# An antibody Fv at the Ig-like domain of endoglucanase C

The target, the Ig-like domain of endoglucanase C from Cellulomonas fimi, had the sequence: TAPVVTRQPVDATVALGADATFTAEASGVPAPTVRWQVRAGRGWKDVAGATGTTLTVRATARTDGTRYRAVFTNAAGSVESAVVRLTVE

The starting antibody Fv had the sequences: VH: EVQLVESGGGLVQPGGSLRLSCAASGFTSDRLFNHWVRQSPGKGLEWVARIPTRGIFTRYADSVKGRFTISADTSKNTAYLQMNSLRAEDTAIYYCSRSSPTPPLYLEYWGQGTLVTVSS VL: DIQMTQSPILLSASVGDRVTITCRASQDILNDVAWYQQRTNGSPRLLIYSANRLASGVPSRFSGSRSGTDFTLTISSLQPEDIADYYCQQDFNGLMTFGAGTKVEIK

The site combined a basic group of target residues (Arg39, Arg42, Arg67 and Arg85), the acidic Asp11, Asp64 and Glu89, and uncharged surface that included Thr13, Leu16, Val83 and Thr87. The light chain faced the arginines, while the heavy chain covered the acidic residues and reached Arg85. Residues are numbered sequentially along each chain, without an antibody numbering scheme, and those labelled heavy or light belong to the binder.

All structures and binding effects described here were computed, and none was measured. Each step applied one or more replacements to the template, meaning the best design up to that point.

## Contacts around target Glu89, Arg67 and Thr13

The first step was heavy R54D, after which predicted binding fell far below that of the template. Arg54, in CDR-H2, had only grazed target Glu89, yet the variant yielded no reliable pose. Reversing the charge probably turned a loose attraction into repulsion between two carboxylates. The starting design remained the template.

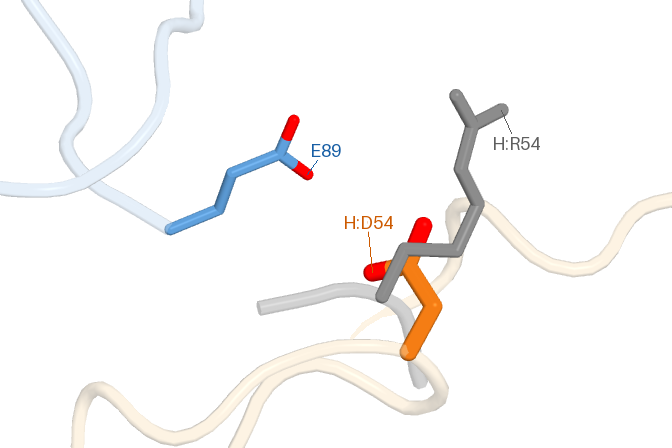
Heavy R54D near target Glu89, with the variant laid onto the earlier pose; in close-ups the old side chain is gray, the new one orange and target residues blue. These views use one predicted model apiece and draw its polar contacts as dashes; some don't hold up in repeat predictions, and the text doesn't count them.

In the light F92E variant, predicted recognition of the target was about equal to that of the template. Phe92, in CDR-L3, had lain against target Arg67 and made a backbone hydrogen bond with it. Glutamate kept that bond and exchanged the packing for a salt bridge, while light Asp28 gained a backbone hydrogen bond with target Arg39. The two ways of engaging the arginine appeared comparable, and the replacement was not kept.

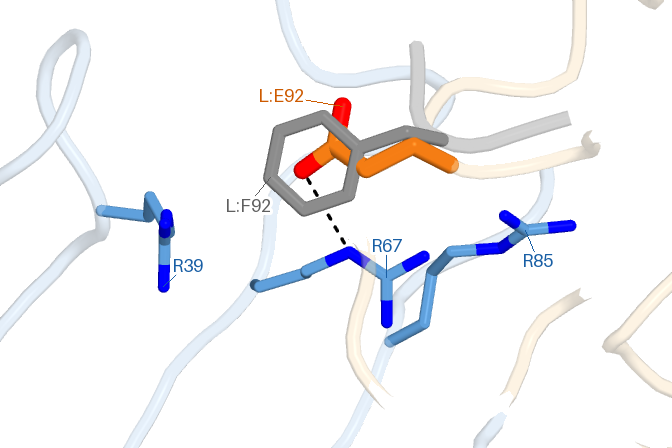
Light F92E with target Arg39, Arg67 and Arg85.

In the modelled complex, the heavy R59K/P101V variant bound more favorably than the template. Lys59, in CDR-H2, preserved the salt bridge that arginine had made with target Asp64. Val101, in CDR-H3, retained the backbone hydrogen bond to target Thr13 and added packing against it, although heavy Arg31 lost its hydrogen bond to the Thr13 backbone. A branched valine is a plausible partner for the threonine methyl group, but neither replacement was tested alone, so neither could be credited. Both were carried forward.

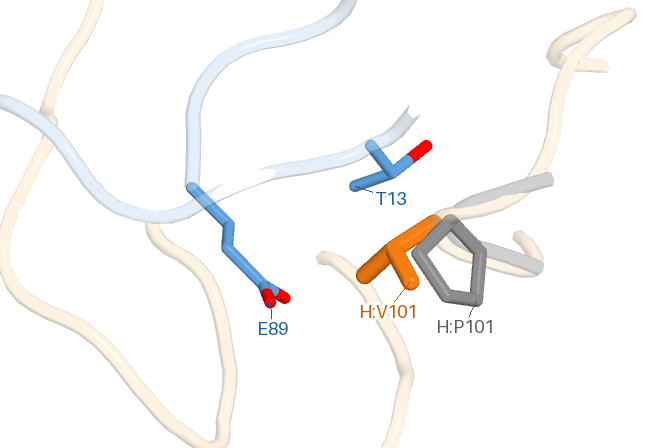
Heavy P101V with target Thr13 and Glu89.

According to the model, heavy G55N moved binding neither up nor down. Gly55, in CDR-H2, had been at the margin of target Glu89, whereas asparagine rested against it and formed a hydrogen bond. Neighbouring heavy Ile56 meanwhile lost its packing on target Leu16, which may have offset the gain. The template kept its glycine.

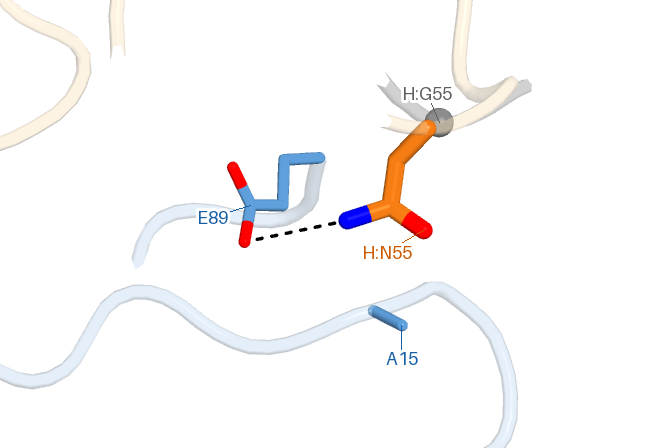
Heavy G55N with target Ala15 and Glu89.

## The surroundings of target Arg85

Light G94A left predicted recognition essentially unchanged. Gly94, in CDR-L3, had brushed target Arg85, and alanine extended this faint contact to Asp64 and Gly65. Light Asp91 also gained a backbone hydrogen bond with target Arg67. There seemed to be room for a methyl group but little for it to do, and it was not adopted.

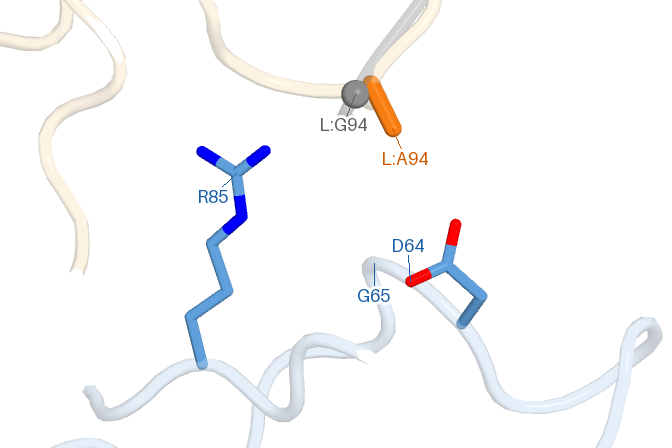
Light G94A with target Asp64, Gly65 and Arg85.

The heavy L105R variant was predicted to bind less favorably than the template and was set aside. Leu105, in CDR-H3, had made only slight contact with target Arg85. The new arginine hydrogen-bonded to target Thr87 but brought its positive charge close to Arg85. Light Phe92 gained a backbone hydrogen bond with Arg85, while three contacts disappeared: heavy Ile56 with Leu16, the backbone bond of heavy Val101 with Thr13, and light Leu30 with Val83. The longer side chain, perhaps aided by charge repulsion, appeared to disturb the fit of both chains.

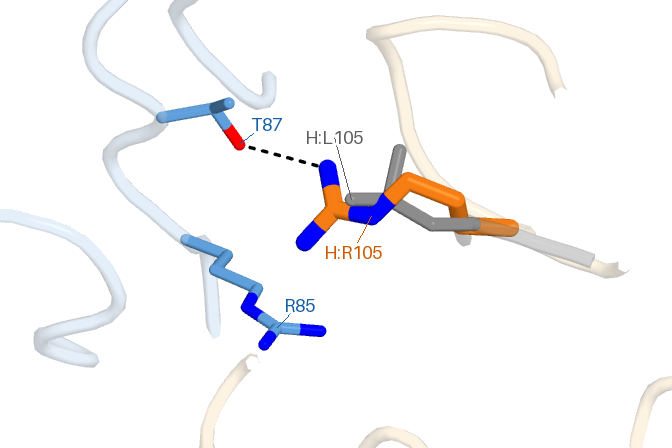
Heavy L105R with target Arg85 and Thr87.

After light N93H, computed binding moved upward, and this variant became the template. Asn93, in CDR-L3, had lightly touched target Gly65, Arg67 and Arg85, and histidine was similarly peripheral to Asp64, Gly65 and Arg85. Light Asp28 gained its backbone hydrogen bond with target Arg39, but that bond had also appeared with F92E without benefit. The contacts therefore did not readily explain the improvement.

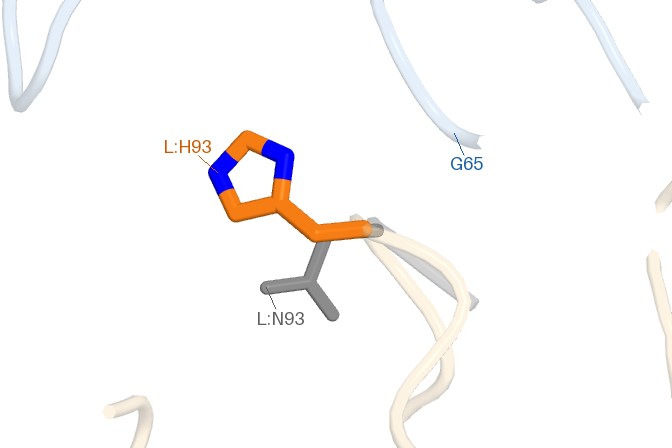
Light N93H with target Gly65.

With light F92L, modelled recognition matched that of the template. Phe92 by then packed on both target Arg39 and Arg67. Leucine kept only the Arg67 packing and the backbone hydrogen bond, while light Asp91 gained a backbone bond with Arg67. Together with F92E, this suggested that the backbone at position 92 mattered more than an aromatic ring. Phenylalanine was retained.

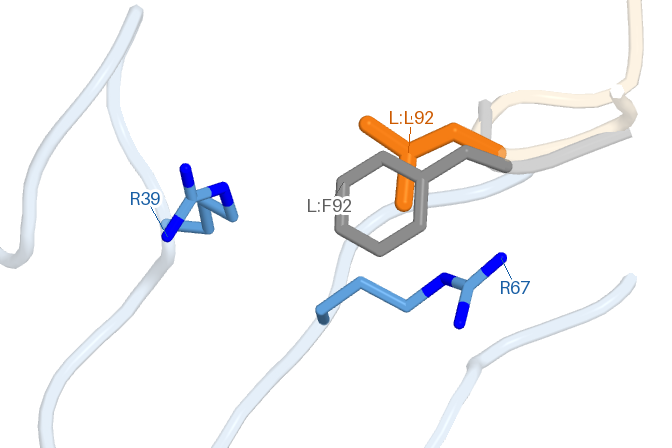
Light F92L with target Arg39 and Arg67.

## Nonpolar contacts and the CDR-H2 loop

In the predicted complex, the heavy F33L variant bound far less favorably than the template. Phe33, in CDR-H1, had rested on target Thr87, whereas leucine held no stable contact with the target. Heavy Pro103 picked up packing on Thr87, but the contacts of heavy Ile56 with Leu16 and light Asp28 with Arg39 were lost. Hydrophobicity alone seemed insufficient here, probably because the reach and flat face of the ring were needed to meet the strand. Phe33 stayed.

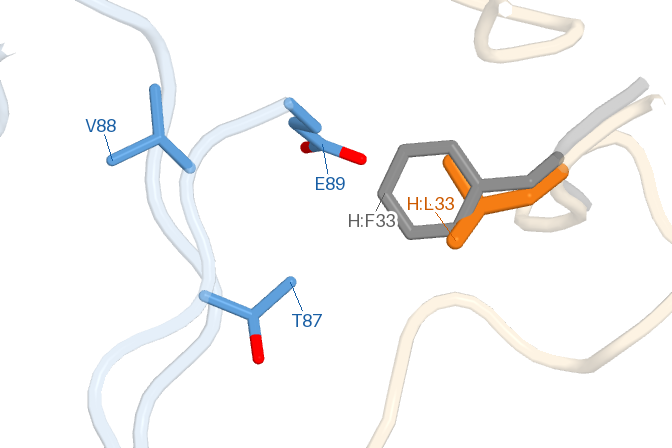
Heavy F33L with target Thr87, Val88 and Glu89.

The paired replacements heavy R50W and light F92M sent predicted binding sharply downward, and both were discarded. Arg50, in CDR-H2, had formed a salt bridge with target Asp64 despite lying near the like charge of Arg85, and Phe92 had engaged Arg39 and Arg67. The variant could not be placed on the target with confidence. Since position 92 had tolerated glutamate and leucine, the loss of Arg50 was the likelier cause, although this step could not separate the two.

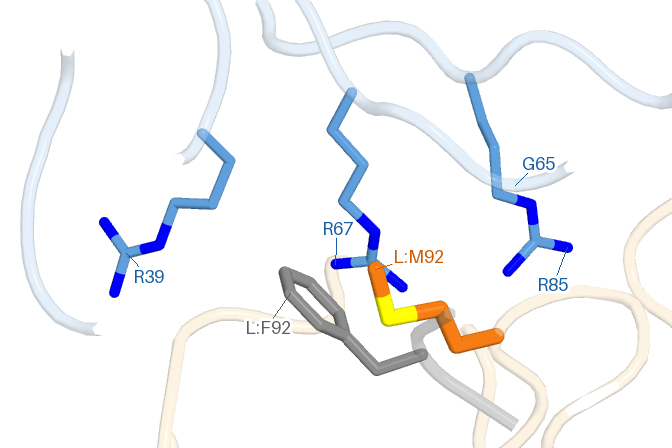
Light F92M with target Arg39, Gly65, Arg67 and Arg85.

In the heavy L105W variant, computed recognition was poorer than in the template, where Leu105 now packed on target Arg85. Tryptophan covered both Arg85 and Thr87, and heavy Arg50 was no longer close to Arg85. However, heavy Ile56 lost Leu16 and light Asp28 lost its backbone bond with Arg39. As both a charged and a neutral large residue had fared worse at position 105, bulk was a more consistent explanation than charge alone. Leucine was kept.

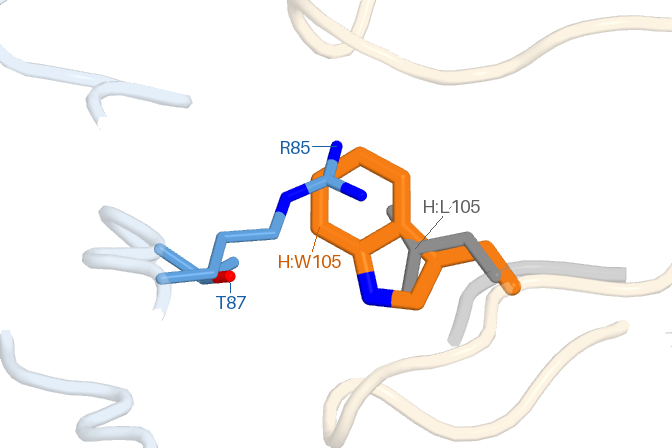
Heavy L105W with target Arg85 and Thr87.

The light L30K variant bound much less favorably than the template in the model and was dropped. Leu30, in CDR-L1, had packed on target Val83, which lysine scarcely reached. Heavy Phe33 gained packing on Glu89 and heavy Arg50 moved clear of Arg85, but the contacts of heavy Leu105 with Arg85 and light Asp28 with Arg39 disappeared. The replacement probably cost twice, removing a nonpolar partner for Val83 and adding positive charge near the target's arginines.

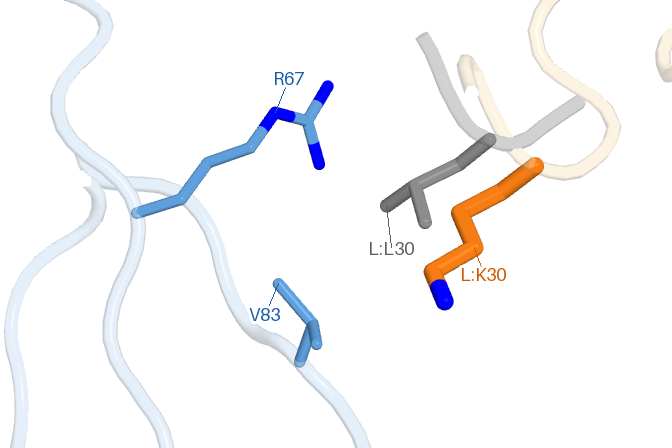
Light L30K with target Arg67 and Val83.

Following heavy P52R/I56F, predicted binding dropped steeply. In CDR-H2, Pro52 had lain against target Glu89 and Ile56 against Leu16. Arginine and phenylalanine might seem chemically suited to those partners, but no dependable pose emerged. Two larger side chains may have crowded the loop, or removing proline may have altered its shape. Their separate effects remained unknown, and neither was kept.

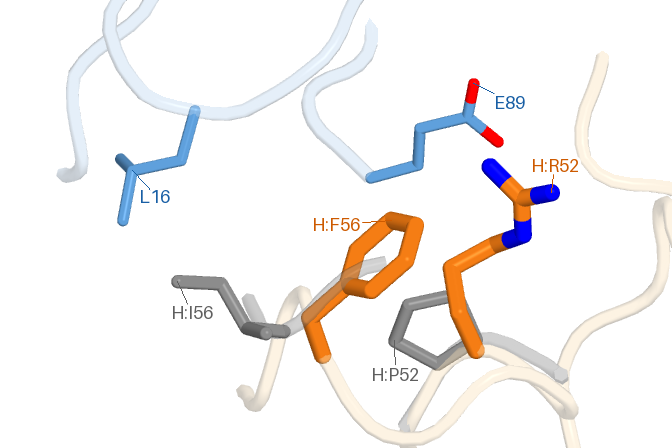
Heavy P52R/I56F near target Leu16 and Glu89, with the variant laid onto the earlier pose.

For heavy R50M, modelled recognition was far poorer than for the template, and the binder's position was again unresolved. Methionine is long and flexible like arginine, but cannot form a salt bridge with target Asp64. Whatever was gained by removing a like charge near Arg85 evidently did not compensate. This single replacement showed that losing Arg50 could by itself account for the result of the earlier R50W pair, and the arginine stayed.

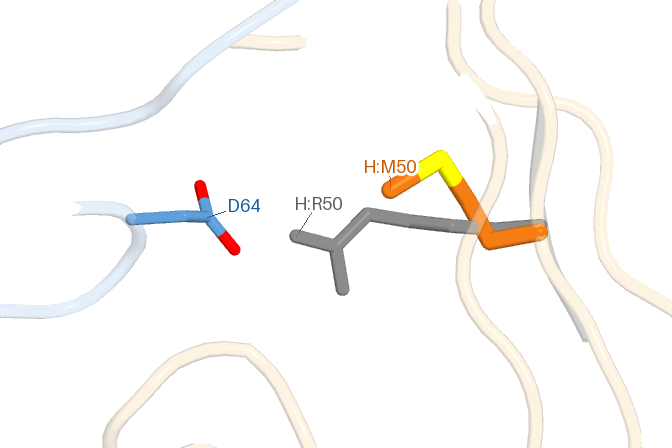
Heavy R50M near target Asp64, with the variant laid onto the earlier pose.

## Partners of target Arg67, Asp11 and Asp64

The light D32W variant was predicted to bind more favorably than the template, which it replaced. Asp32, in CDR-L1, had formed a salt bridge with target Arg67. Tryptophan gave this up and packed across Arg67, Val83 and Arg85. Heavy Pro103 gained packing on Thr87 and light Phe92 a backbone hydrogen bond with Arg85, while heavy Leu105 and Arg50 drew away from Arg85. An indole can lie against both the aliphatic stem and the guanidinium group of arginine, and this broad contact was probably worth more than the ion pair.

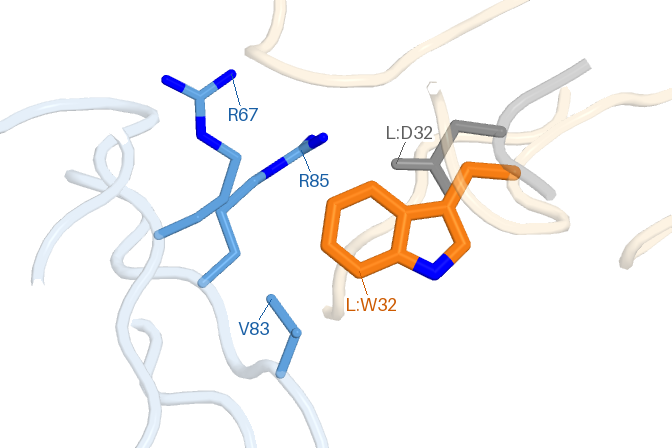
Light D32W with target Arg67, Val83 and Arg85.

Per the model, heavy P103W moved binding downward. Pro103, in CDR-H3, had packed on target Asp11, Arg85 and Thr87, and tryptophan kept Asp11 and Arg85 but lost Thr87. Light His93 gained a hydrogen bond to Arg67, while light Asp28 lost its backbone bond with Arg39. The compact, rigid proline seemed to fit this surface better than a larger ring, and it was retained.

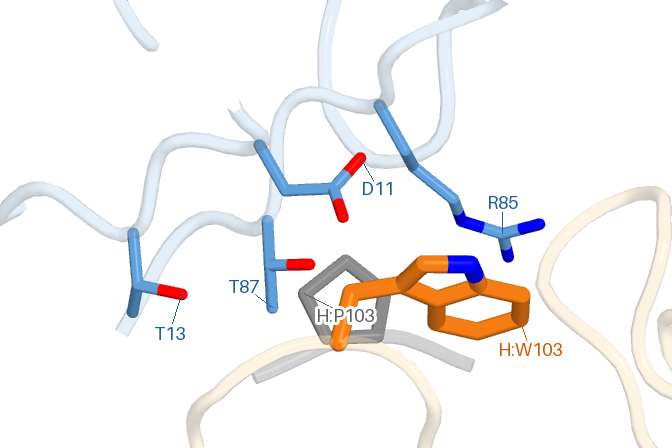
Heavy P103W with target Asp11, Thr13, Arg85 and Thr87.

In the heavy P103K/L105R variant, predicted recognition was poorer than in the template. Lys103 made no lasting contact in place of the proline's packing. Arg105 formed a salt bridge with target Asp11 and packed on Arg85, which leucine had only skimmed, at the price of bringing like charges together. Heavy Arg31 regained its bond to the Thr13 backbone and heavy Phe33 packed on Thr13 and Glu89, but light Ser26 and Asp28 lost their backbone bonds with Arg42 and Arg39. This suggested a shift toward the heavy-chain contacts at the light chain's expense. The result agreed with earlier losses at both positions but could not be divided between them, and the template stood.

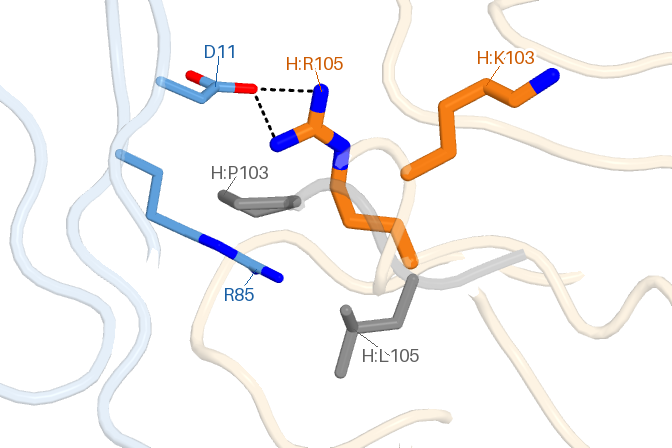
Heavy P103K/L105R with target Asp11 and Arg85, the earlier binder being laid onto the new pose.

In the computed complex, the heavy R50I variant bound far less favorably than the template and was not kept. Isoleucine removed the salt bridge with target Asp64, and no trustworthy pose was found. Aromatic, flexible and branched nonpolar residues had now each accompanied a lost pose at this position, supporting the inference that Arg50 anchored the binder.

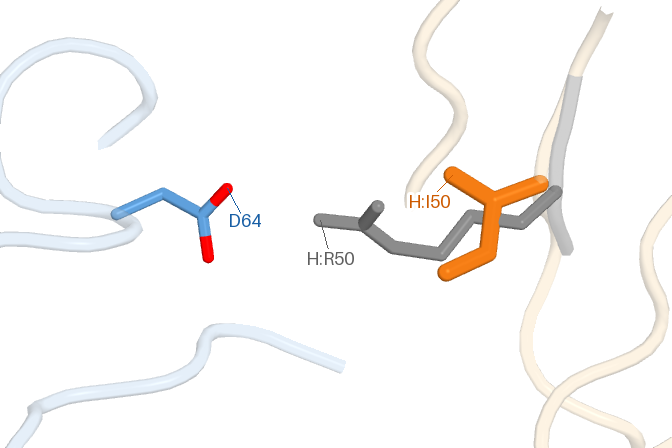
Heavy R50I near target Asp64, with the variant laid onto the earlier pose.

## The interface as a whole

The best design carried heavy R59K/P101V and light D32W/N93H. Its interface was modelled with confidence, and it was predicted to bind far better than the starting Fv.

Its sequences were: VH: EVQLVESGGGLVQPGGSLRLSCAASGFTSDRLFNHWVRQSPGKGLEWVARIPTRGIFTKYADSVKGRFTISADTSKNTAYLQMNSLRAEDTAIYYCSRSSVTPPLYLEYWGQGTLVTVSS VL: DIQMTQSPILLSASVGDRVTITCRASQDILNWVAWYQQRTNGSPRLLIYSANRLASGVPSRFSGSRSGTDFTLTISSLQPEDIADYYCQQDFHGLMTFGAGTKVEIK

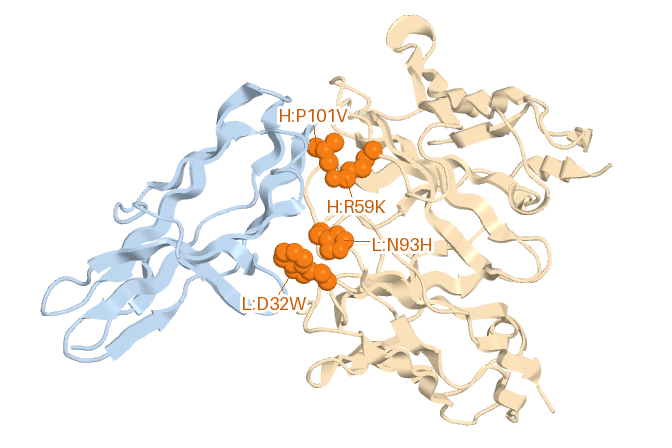
The whole final complex, with the target pale blue, the binder pale orange and side chains that differ from the start shown as orange spheres.

At the target's acidic residues, the predictions favored positive partners: arginine at heavy 50 and, in the best design, lysine at heavy 59 for Asp64, with heavy Arg31 and Arg54 toward Glu89. Along the adjoining surface they favored an aromatic ring at heavy 33 on Thr87 and compact nonpolar residues in CDR-H3, namely Val101 (introduced together with Lys59), Pro103 and Leu105. Heavy Phe57 packed broadly from Leu16 to Glu89 and light Asp91 paired with Arg85, although neither was varied.

Around target Arg67, Val83 and Arg85, the predictions favored broad packing by tryptophan at light 32 and a nonpolar leucine at light 30. Histidine was preferred at light 93 for unclear reasons, while light 92, light 94 and heavy 55 tolerated the alternatives tried. The changes to avoid, on these predictions, were nonpolar residues at heavy 50, an acid at heavy 54, a smaller side chain at heavy 33, lysine at light 30, larger side chains at heavy 103 or 105, and joint enlargement of heavy 52 and 56.